# Editing a nanobody against a bacterial DUF493 protein

The target is a bacterial DUF493 domain-containing protein: MDEKKLNQLKAVLDETMEWPSPYVFKFIVPVDQKESLIALVGDADVSFRPSKKGNYMSITVKKHLQSSEDVITIYLRVSSIEGIISL

The starting nanobody, numbered sequentially along its chain: QVQLVEYGGGSVQAGGYLRLSCVASGSVSDIFINGWYRQAPGKERELVASILRDGVPNYADSVKGRFTISRDNAKNTVYLQMNSLKPEDTAVYYCAATTLGVDFKRYWGQGTQVTVSS

Predicted structure:
Amino acid sequence: MDEKKLNQLKAVLDETMEWPSPYVFKFIVPVDQKESLIALVGDADVSFRPSKKGNYMSITVKKHLQSSEDVITIYLRVSSIEGIISL
Amino acid sequence: QVQLVEYGGGSVQAGGYLRLSCVASGSVSDIFINGWYRQAPGKERELVASILRDGVPNYADSVKGRFTISRDNAKNTVYLQMNSLKPEDTAVYYCAATTLGVDFKRYWGQGTQVTVSS
């Protein structure tokens, strides 16, 4: 996710959300990157579902966050995972 | 692409109630937040309520305790229950949806008129 998209996302979160708040991330990662994602998102409620082909996983991360900056920080942190899709 | 259609606008007396519906179609799984906005004559469009895809709502101070946003995922429909309506709530109400994923984009409905007479 590029810087322009992250800035737009932060603006929408600041417009529409009151913080602190629960927030739900959705990611698609290669199956061999599951542990990397878990490490990068930190303390969170995480659930997984394999893709139809089995090469990827759909991951839902529920986390209580203090601000829109925390949301952006998580997206930036996980962007290091090659092949990740942030939904 | 997401298409949004509002229903449920109309005229009511002060103290009355209305329920707005916003039916979404297209790439609805990409929606991460829905919102209701309103615009009164001579005023800027303002947020009324929003709801995250996990169900966490937020409200403008002016409607807290009177309005409730909710979503039915099976019907791809977002609702705004408006109770204890006041003349100040008179506006065109717009449904919005913001997508995340392949495209980051906000989509709008055409608007529905709400008129509250004293």
């Amino acid at each position: 996710m590029d810087e322009k998209k992250l800035n737009q996302l932060k603006a929408v979160l600041d417009e529409t959300m009151e913080w602190p708040s629960p927030y739900v991330f959705k990611f698609i990662v290669p199956v061999d990157q599951k542990e990397s994602l878990i490490a990068l998102v930190g303390d969170a409620d995480v659930s997984f579902r394999p893709s139809k082909k089995g090469n990827y996983m759909s991951i839902t991360v529920k986390k209580h966050l203090q601000s829109s900056e925390d949301v952006i920080t998580i997206y930036l942190r996980v962007s290091s995972i090659e092949g990740i899709i942030s939904l | 692409q997401v298409q949004l259609v509002e229903y449920g606008g109309g005229s009511v007396q002060a103290g009355g109630y209305l329920r707005l519906s916003c039916v979404a179609s297209g790439s609805v799984s990409d929606i991460f937040i829905n919102g209701w906005y309103r615009q009164a004559p001579g005023k800027e469009r303002e947020l009324v309520a929003s709801i995250l895809r996990d169900g966490v709502p937020n409200y403008a101070d002016s409607v807290k305790g009177r309005f409730t946003i909710s979503r039915d995922n099976a019907k791809n429909t977002v609702y705004l229950q408006m109770n204890s309506l006041k003349p100040e709530d008179t506006a065109v109400y717009y449904c919005a949806a913001t997508t995340l994923g392949v495209d980051f984009k906000r989509y709008w409905g055409q608007g529905t008129q709400v008129t509250v007479s004293s």

All structures and binding effects here are computed, and none has been tested by experiment.

## Phe32Asp

Phe32Asp, in CDR1, is predicted to strengthen binding, and this candidate becomes the incumbent. The phenylalanine lay against target Leu9, whereas the aspartate has no stable partner. The nanobody shifts, bringing its Ser50 against target Thr16 and its Asn58 into a hydrogen bond with the target's Glu15 backbone. The gain probably comes from this repositioning.

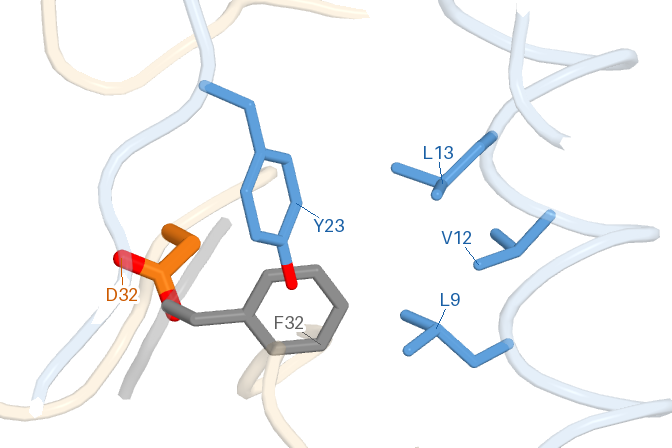
Phe32Asp near target Leu9, Val12, Leu13 and Tyr23, with the old side chain gray, the new one orange and target residues blue. Here and below, any dashes link polar atoms that lie close in one sampled model; the description keeps to bonds found in a majority of the models.

## Asn58Ala + Leu100Phe

Computed binding falls sharply with Asn58Ala in CDR2 and Leu100Phe in CDR3, and the model cannot place the nanobody reliably. Alanine cannot make the asparagine's hydrogen bond to the target's Glu15 backbone, and phenylalanine may be too bulky where leucine met target Leu9 and Leu13. Either edit could be responsible.

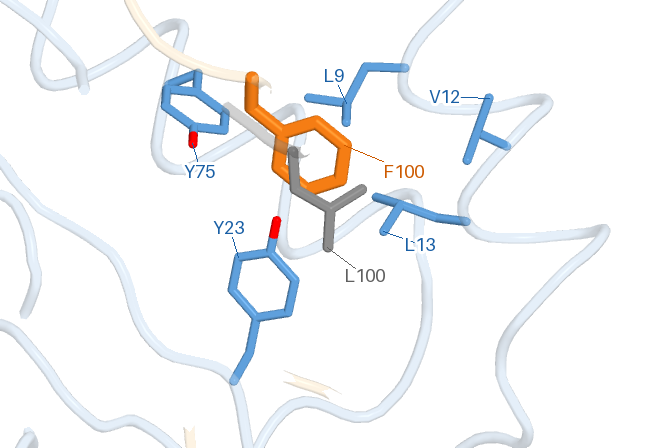
Leu100Phe beside target Leu9, Val12, Leu13, Tyr23 and Tyr75.

## Ile33Leu + Val102Pro

Ile33Leu in CDR1 with Val102Pro in CDR3 is superior by the score, and both edits are carried forward. Leucine keeps the contact with target Thr16. Proline keeps valine's contacts with target Met1, Tyr75 and Ser86 but loses a backbone hydrogen bond to Leu87. Binder Asn58 also gains a hydrogen bond to the target's Thr16 backbone. Proline may usefully stiffen the loop, though neither edit can be credited alone.

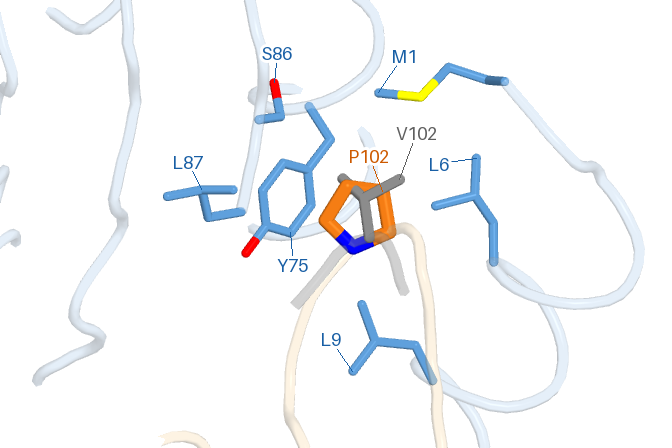
Val102Pro among target Met1, Tyr75, Ser86 and Leu87.

## Asp32Tyr + Thr98Val

Asp32Tyr in CDR1 plus Thr98Val in CDR3 is predicted to bind far worse, with no convincing complex. In the incumbent, Asp32 now forms a salt bridge with target Lys26, while Thr98 only grazes target Val12. The pair removes both that charge and the threonine's hydroxyl, and this candidate alone cannot say which matters.

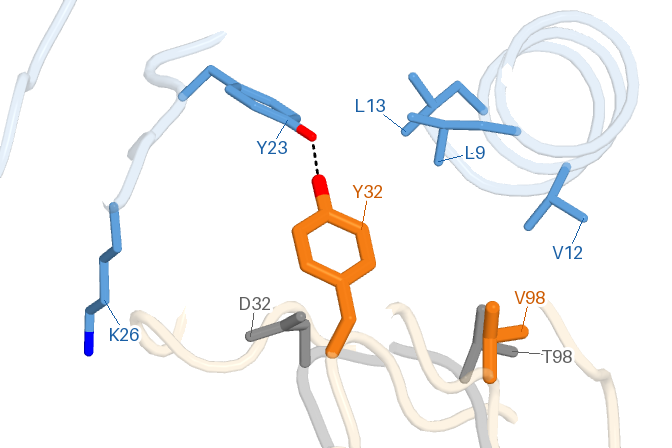
Asp32Tyr + Thr98Val with target Leu9, Val12, Tyr23 and Lys26.

## Asp54Ser

Asp54Ser, in CDR2, leaves computed binding essentially unchanged, so the incumbent stays. Neither side chain makes lasting contact with the target, which probably explains why the charge is dispensable.

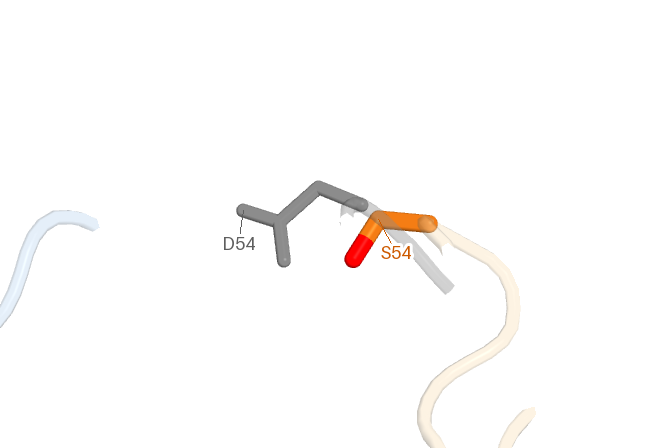
Asp54Ser, with no target residue near enough to be drawn.

## Ser50Tyr

Ser50Tyr, in CDR2, is expected to hurt badly. Like serine, tyrosine touches target Thr16, and it adds a hydrogen bond to that residue's backbone. However, binder Asn58 loses its own hold on Thr16, suggesting that the ring crowds out a useful neighbor.

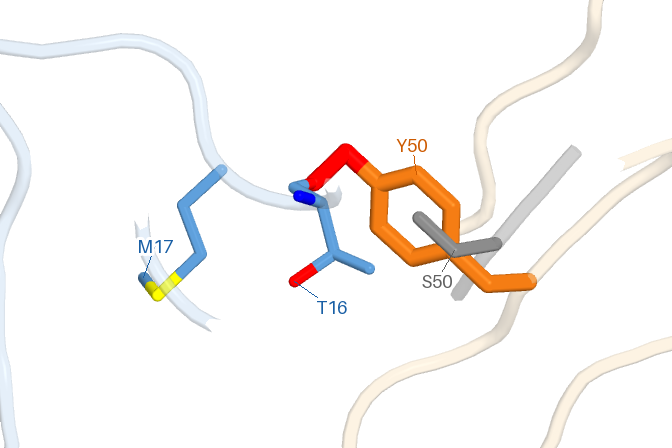
Ser50Tyr next to target Thr16 and Met17.

## Ser50Arg

With Ser50Arg, computed binding goes down, though less steeply. Arginine also hydrogen-bonds to the target's Thr16 backbone while binder Asn58 loses contact there, and the salt bridge from binder Asp103 to target Lys5 disappears. Crowding again seems likely, perhaps eased by a more flexible side chain. Ser50 stays.

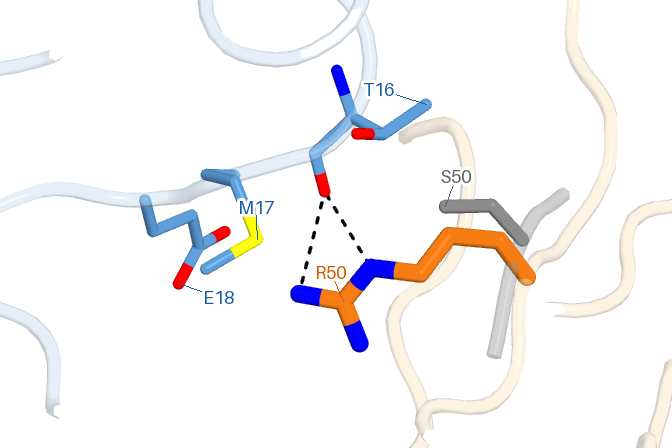
Ser50Arg next to target Thr16, Met17 and Glu18.

## Arg106Glu

Arg106Glu, in CDR3, scores about level with the incumbent and is not adopted. Arginine only brushes target Val12 and Glu15 in this complex, so reversing its charge probably forfeits little. Glutamate still skims Val12, and the backbone of binder Leu100 picks up a hydrogen bond to target Tyr75.

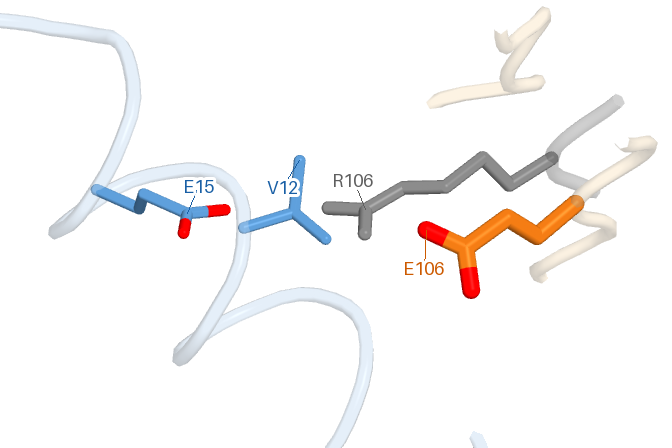
Arg106Glu beside target Val12 and Glu15.

## Asp32Tyr

On its own, Asp32Tyr is predicted to bind better and becomes the incumbent. It trades the salt bridge with target Lys26 for contact with Tyr23 and Val24 on a target strand, plus a hydrogen bond to the Val24 backbone. Tyrosine seems suited to a strand offering both nonpolar surface and an available backbone group. Binder Leu33 now reaches target Met17, Val56 meets target Pro22, and Leu100 leaves target Leu9 for Val24. The earlier paired loss therefore points to Thr98Val, alone or in combination.

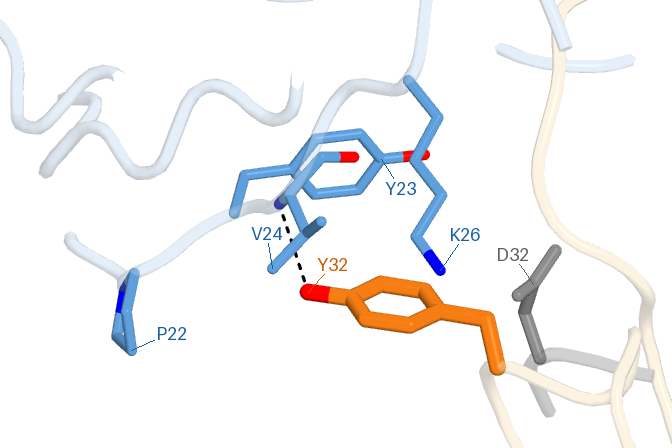
Asp32Tyr alongside target Pro22, Tyr23, Val24 and Lys26.

## Leu33Phe

Leu33Phe, in CDR1, is predicted to weaken binding greatly. The ring keeps leucine's contacts with target Thr16 and Met17 and adds Leu13. Elsewhere, binder Leu47, Val56 and Leu100 come away from target Thr16, Pro22 and Val24, respectively, as though the extra bulk props the interface open.

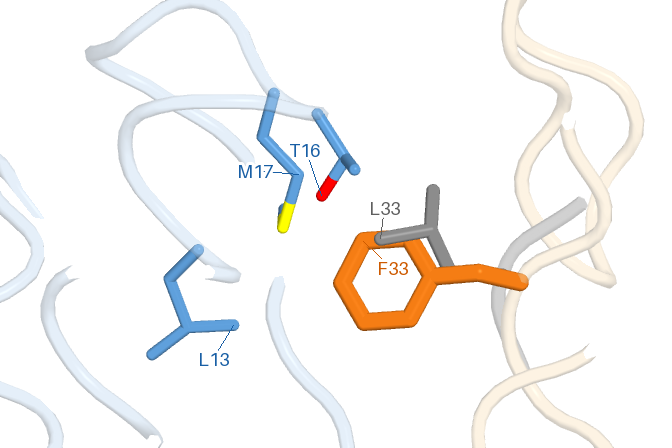
Leu33Phe against target Leu13, Thr16 and Met17.

## Gly101Leu + Pro102Trp

The CDR3 pair Gly101Leu + Pro102Trp is far inferior by the score and yields no dependable binding mode. Gly101 sat at the fringe of target Leu9, Tyr75 and Leu87, and Pro102 rested against Met1, Tyr75 and Ser86. Two larger side chains may not fit, or the loop may need glycine and proline for its shape.

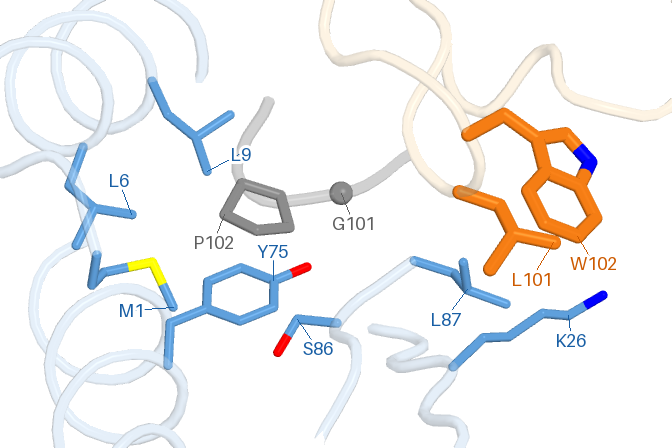
Gly101Leu + Pro102Trp laid onto the incumbent's pose, near target Met1, Leu9, Tyr75, Ser86 and Leu87.

## Leu33Gln

Computed binding drops steeply with Leu33Gln, and the nanobody's placement becomes uncertain. Glutamine is near leucine in size but brings a polar amide to the site against target Thr16 and Met17. Together with the phenylalanine result, this suggests a need for a medium-sized nonpolar side chain.

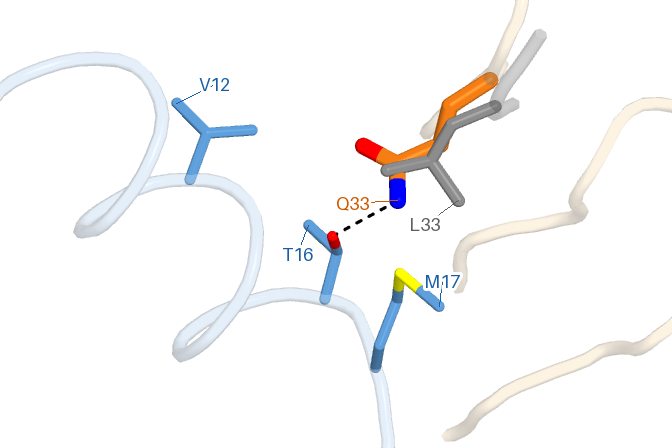
Leu33Gln near target Val12, Thr16 and Met17.

## Ser50Gly + Phe104Ile

Ser50Gly in CDR2 with Phe104Ile in CDR3 is expected to hurt considerably. In the incumbent, serine hydrogen-bonds to the target's Thr16 backbone, whereas glycine scarcely reaches that residue. Phenylalanine spans Lys5, Gln8, Leu9 and Val12 on a target helix, but isoleucine covers only Lys5 and Gln8 and loses the backbone hydrogen bond to Lys5. The nanobody shifts, and its Tyr32 and Leu100 leave target Val24. Either loss of side chain could contribute.

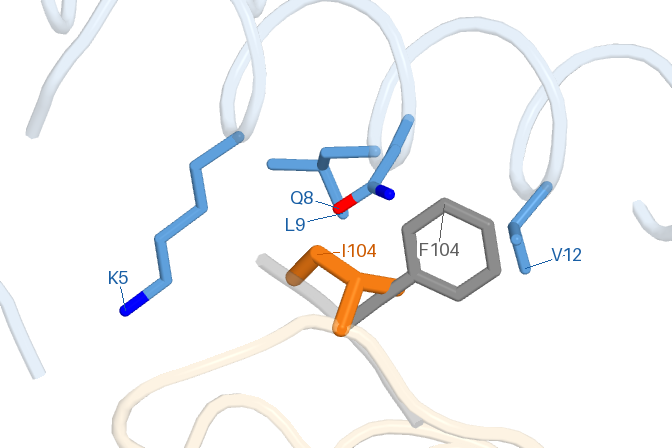
Phe104Ile with target Lys5, Gln8, Leu9 and Val12, the old binder laid onto the new pose.

## Tyr32Val + Pro102Glu

Combining Tyr32Val in CDR1 with Pro102Glu in CDR3 is predicted to bind much worse. Valine loses tyrosine's grip on target Tyr23 and Val24, leaving only glancing contacts. Glutamate gives up proline's site at target Met1, Tyr75 and Ser86 and makes a backbone hydrogen bond to Lys5. The complex rearranges, pulling binder Leu100 off the target strand. Both edits sacrifice nonpolar contact, and their effects cannot be separated.

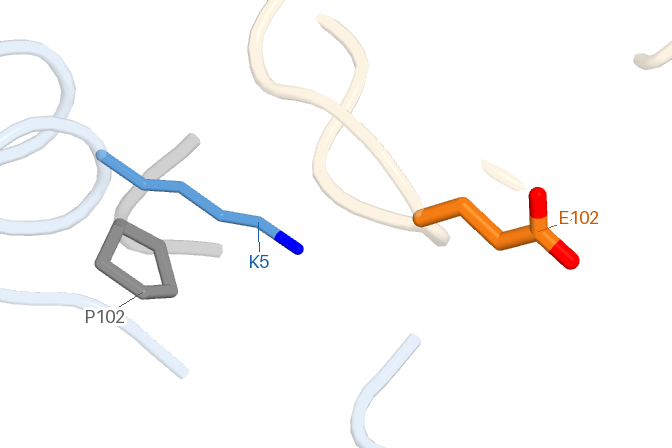
Pro102Glu with target Lys5, the old binder laid onto the new pose.

## Leu100Tyr

Leu100Tyr, in CDR3, sends computed binding far down. Tyrosine retains leucine's contacts with target Val24 and Lys26, and binder Gly101 gains a backbone hydrogen bond with target Leu87. Yet binder Leu33 parts from target Met17, and Val56 from target Pro22. The larger ring may disturb the wider fit, although the contacts only partly explain such a loss.

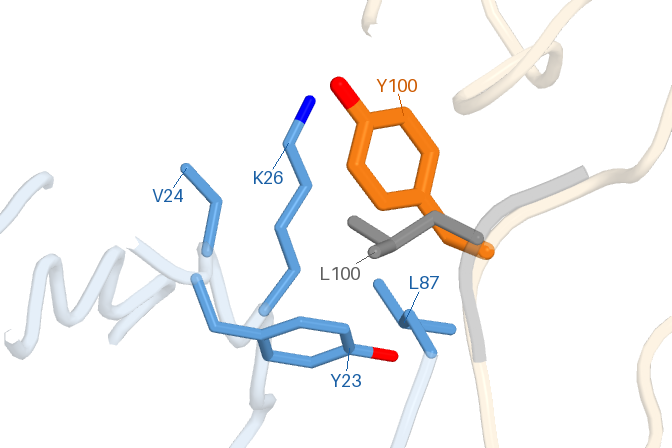
Leu100Tyr beside target Tyr23, Val24, Lys26 and Leu87.

## Arg106Ser

Arg106Ser, in CDR3, is predicted to weaken binding severely, and no trustworthy complex emerges. In this incumbent, arginine lies against target Val12 and forms a salt bridge with Glu15, roles that a short, neutral serine is unlikely to fill. Glutamate was tolerated when the arginine was only loosely engaged, so the position's importance appears to depend on the surrounding fit.

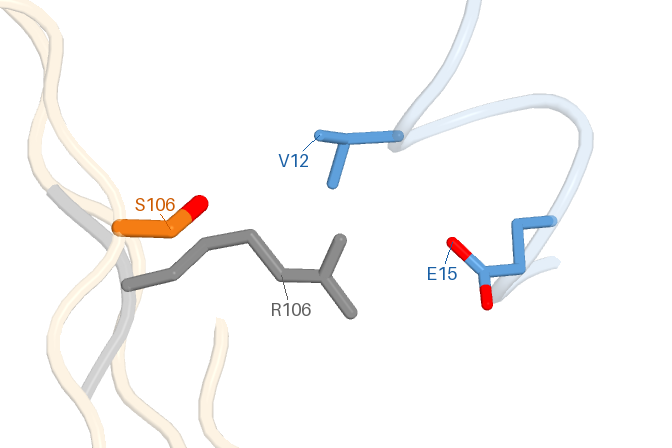
Arg106Ser beside target Val12 and Glu15.

## Pro102Asn + Phe104Gln

By the score, Pro102Asn + Phe104Gln in CDR3 is far inferior, with no well-defined docking. Polar amides replace the proline against target Met1, Tyr75 and Ser86 and the ring along the target helix from Lys5 to Val12. Lost hydrophobic contact is a plausible cause, at either position or both.

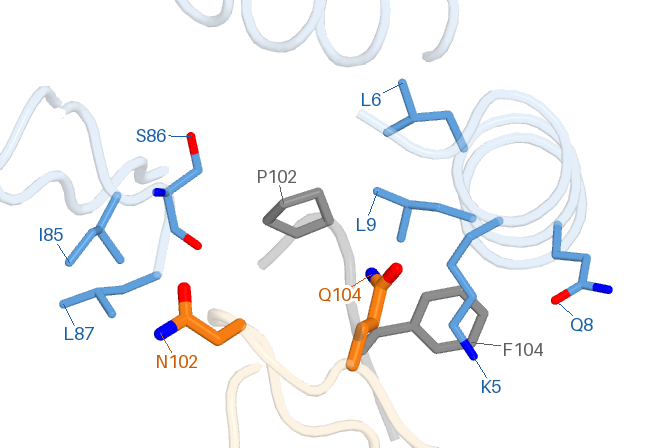
Pro102Asn + Phe104Gln laid onto the incumbent's pose, near target Lys5, Gln8, Leu9, Ser86 and Leu87.

## Ser50Asp

Ser50Asp, in CDR2, is expected to hurt greatly, and the model finds no reliable placement. Serine's hydroxyl can donate a hydrogen bond to the target's Thr16 backbone, while a charged aspartate cannot and is costly to bury. Every replacement tried here is consistent with a tight site favoring a small, neutral, polar residue.

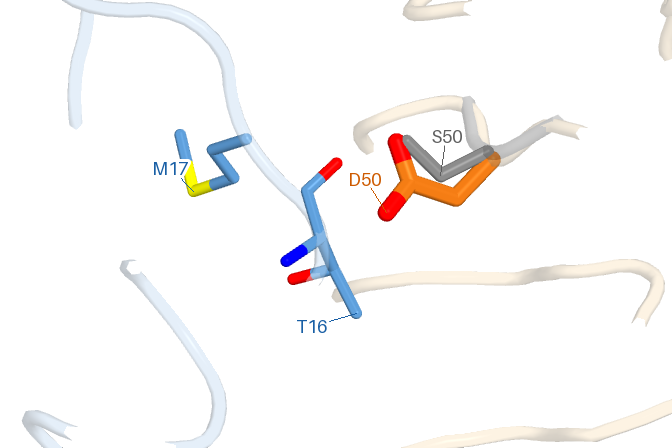
Ser50Asp laid onto the incumbent's pose, near target Thr16 and Met17.

## What this target wants from a binder

The best design differs from the start by Phe32Tyr + Ile33Leu + Val102Pro. It is predicted to bind far better, with a confidently modeled interface.

Its sequence is: QVQLVEYGGGSVQAGGYLRLSCVASGSVSDIYLNGWYRQAPGKERELVASILRDGVPNYADSVKGRFTISRDNAKNTVYLQMNSLKPEDTAVYYCAATTLGPDFKRYWGQGTQVTVSS

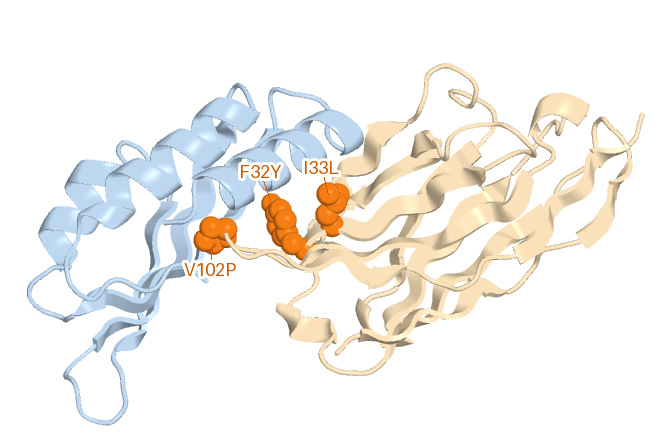
The final complex, with the target pale blue, the binder pale orange and side chains that differ from the start as orange spheres.

The predictions favor a binder that grips the target's N-terminal helix and nearby strand together. Along the helix, binder Phe104 supplies a broad aromatic surface, while Arg106 forms a salt bridge with target Glu15 and framework Tyr37 hydrogen-bonds to it. Around target Thr16 and Met17, the preference is for a medium aliphatic side chain at binder position 33 and a small serine at 50, leaving room for Asn58 to bond to the target backbone.

On the strand, the models favor tyrosine at binder position 32, combining ring contact with a hydrogen bond to target Val24, and leucine at 100. A compact proline at 102 suits target Met1, Tyr75 and Ser86, though the evidence for it and for Phe104 comes only from paired edits.

The predictions argue against aromatic bulk at binder positions 33, 50 and 100, charge at 50, a polar amide at 33, and shortening Arg106 once it is engaged. A new local contact seems a poor bargain when it loosens the rest of the interface.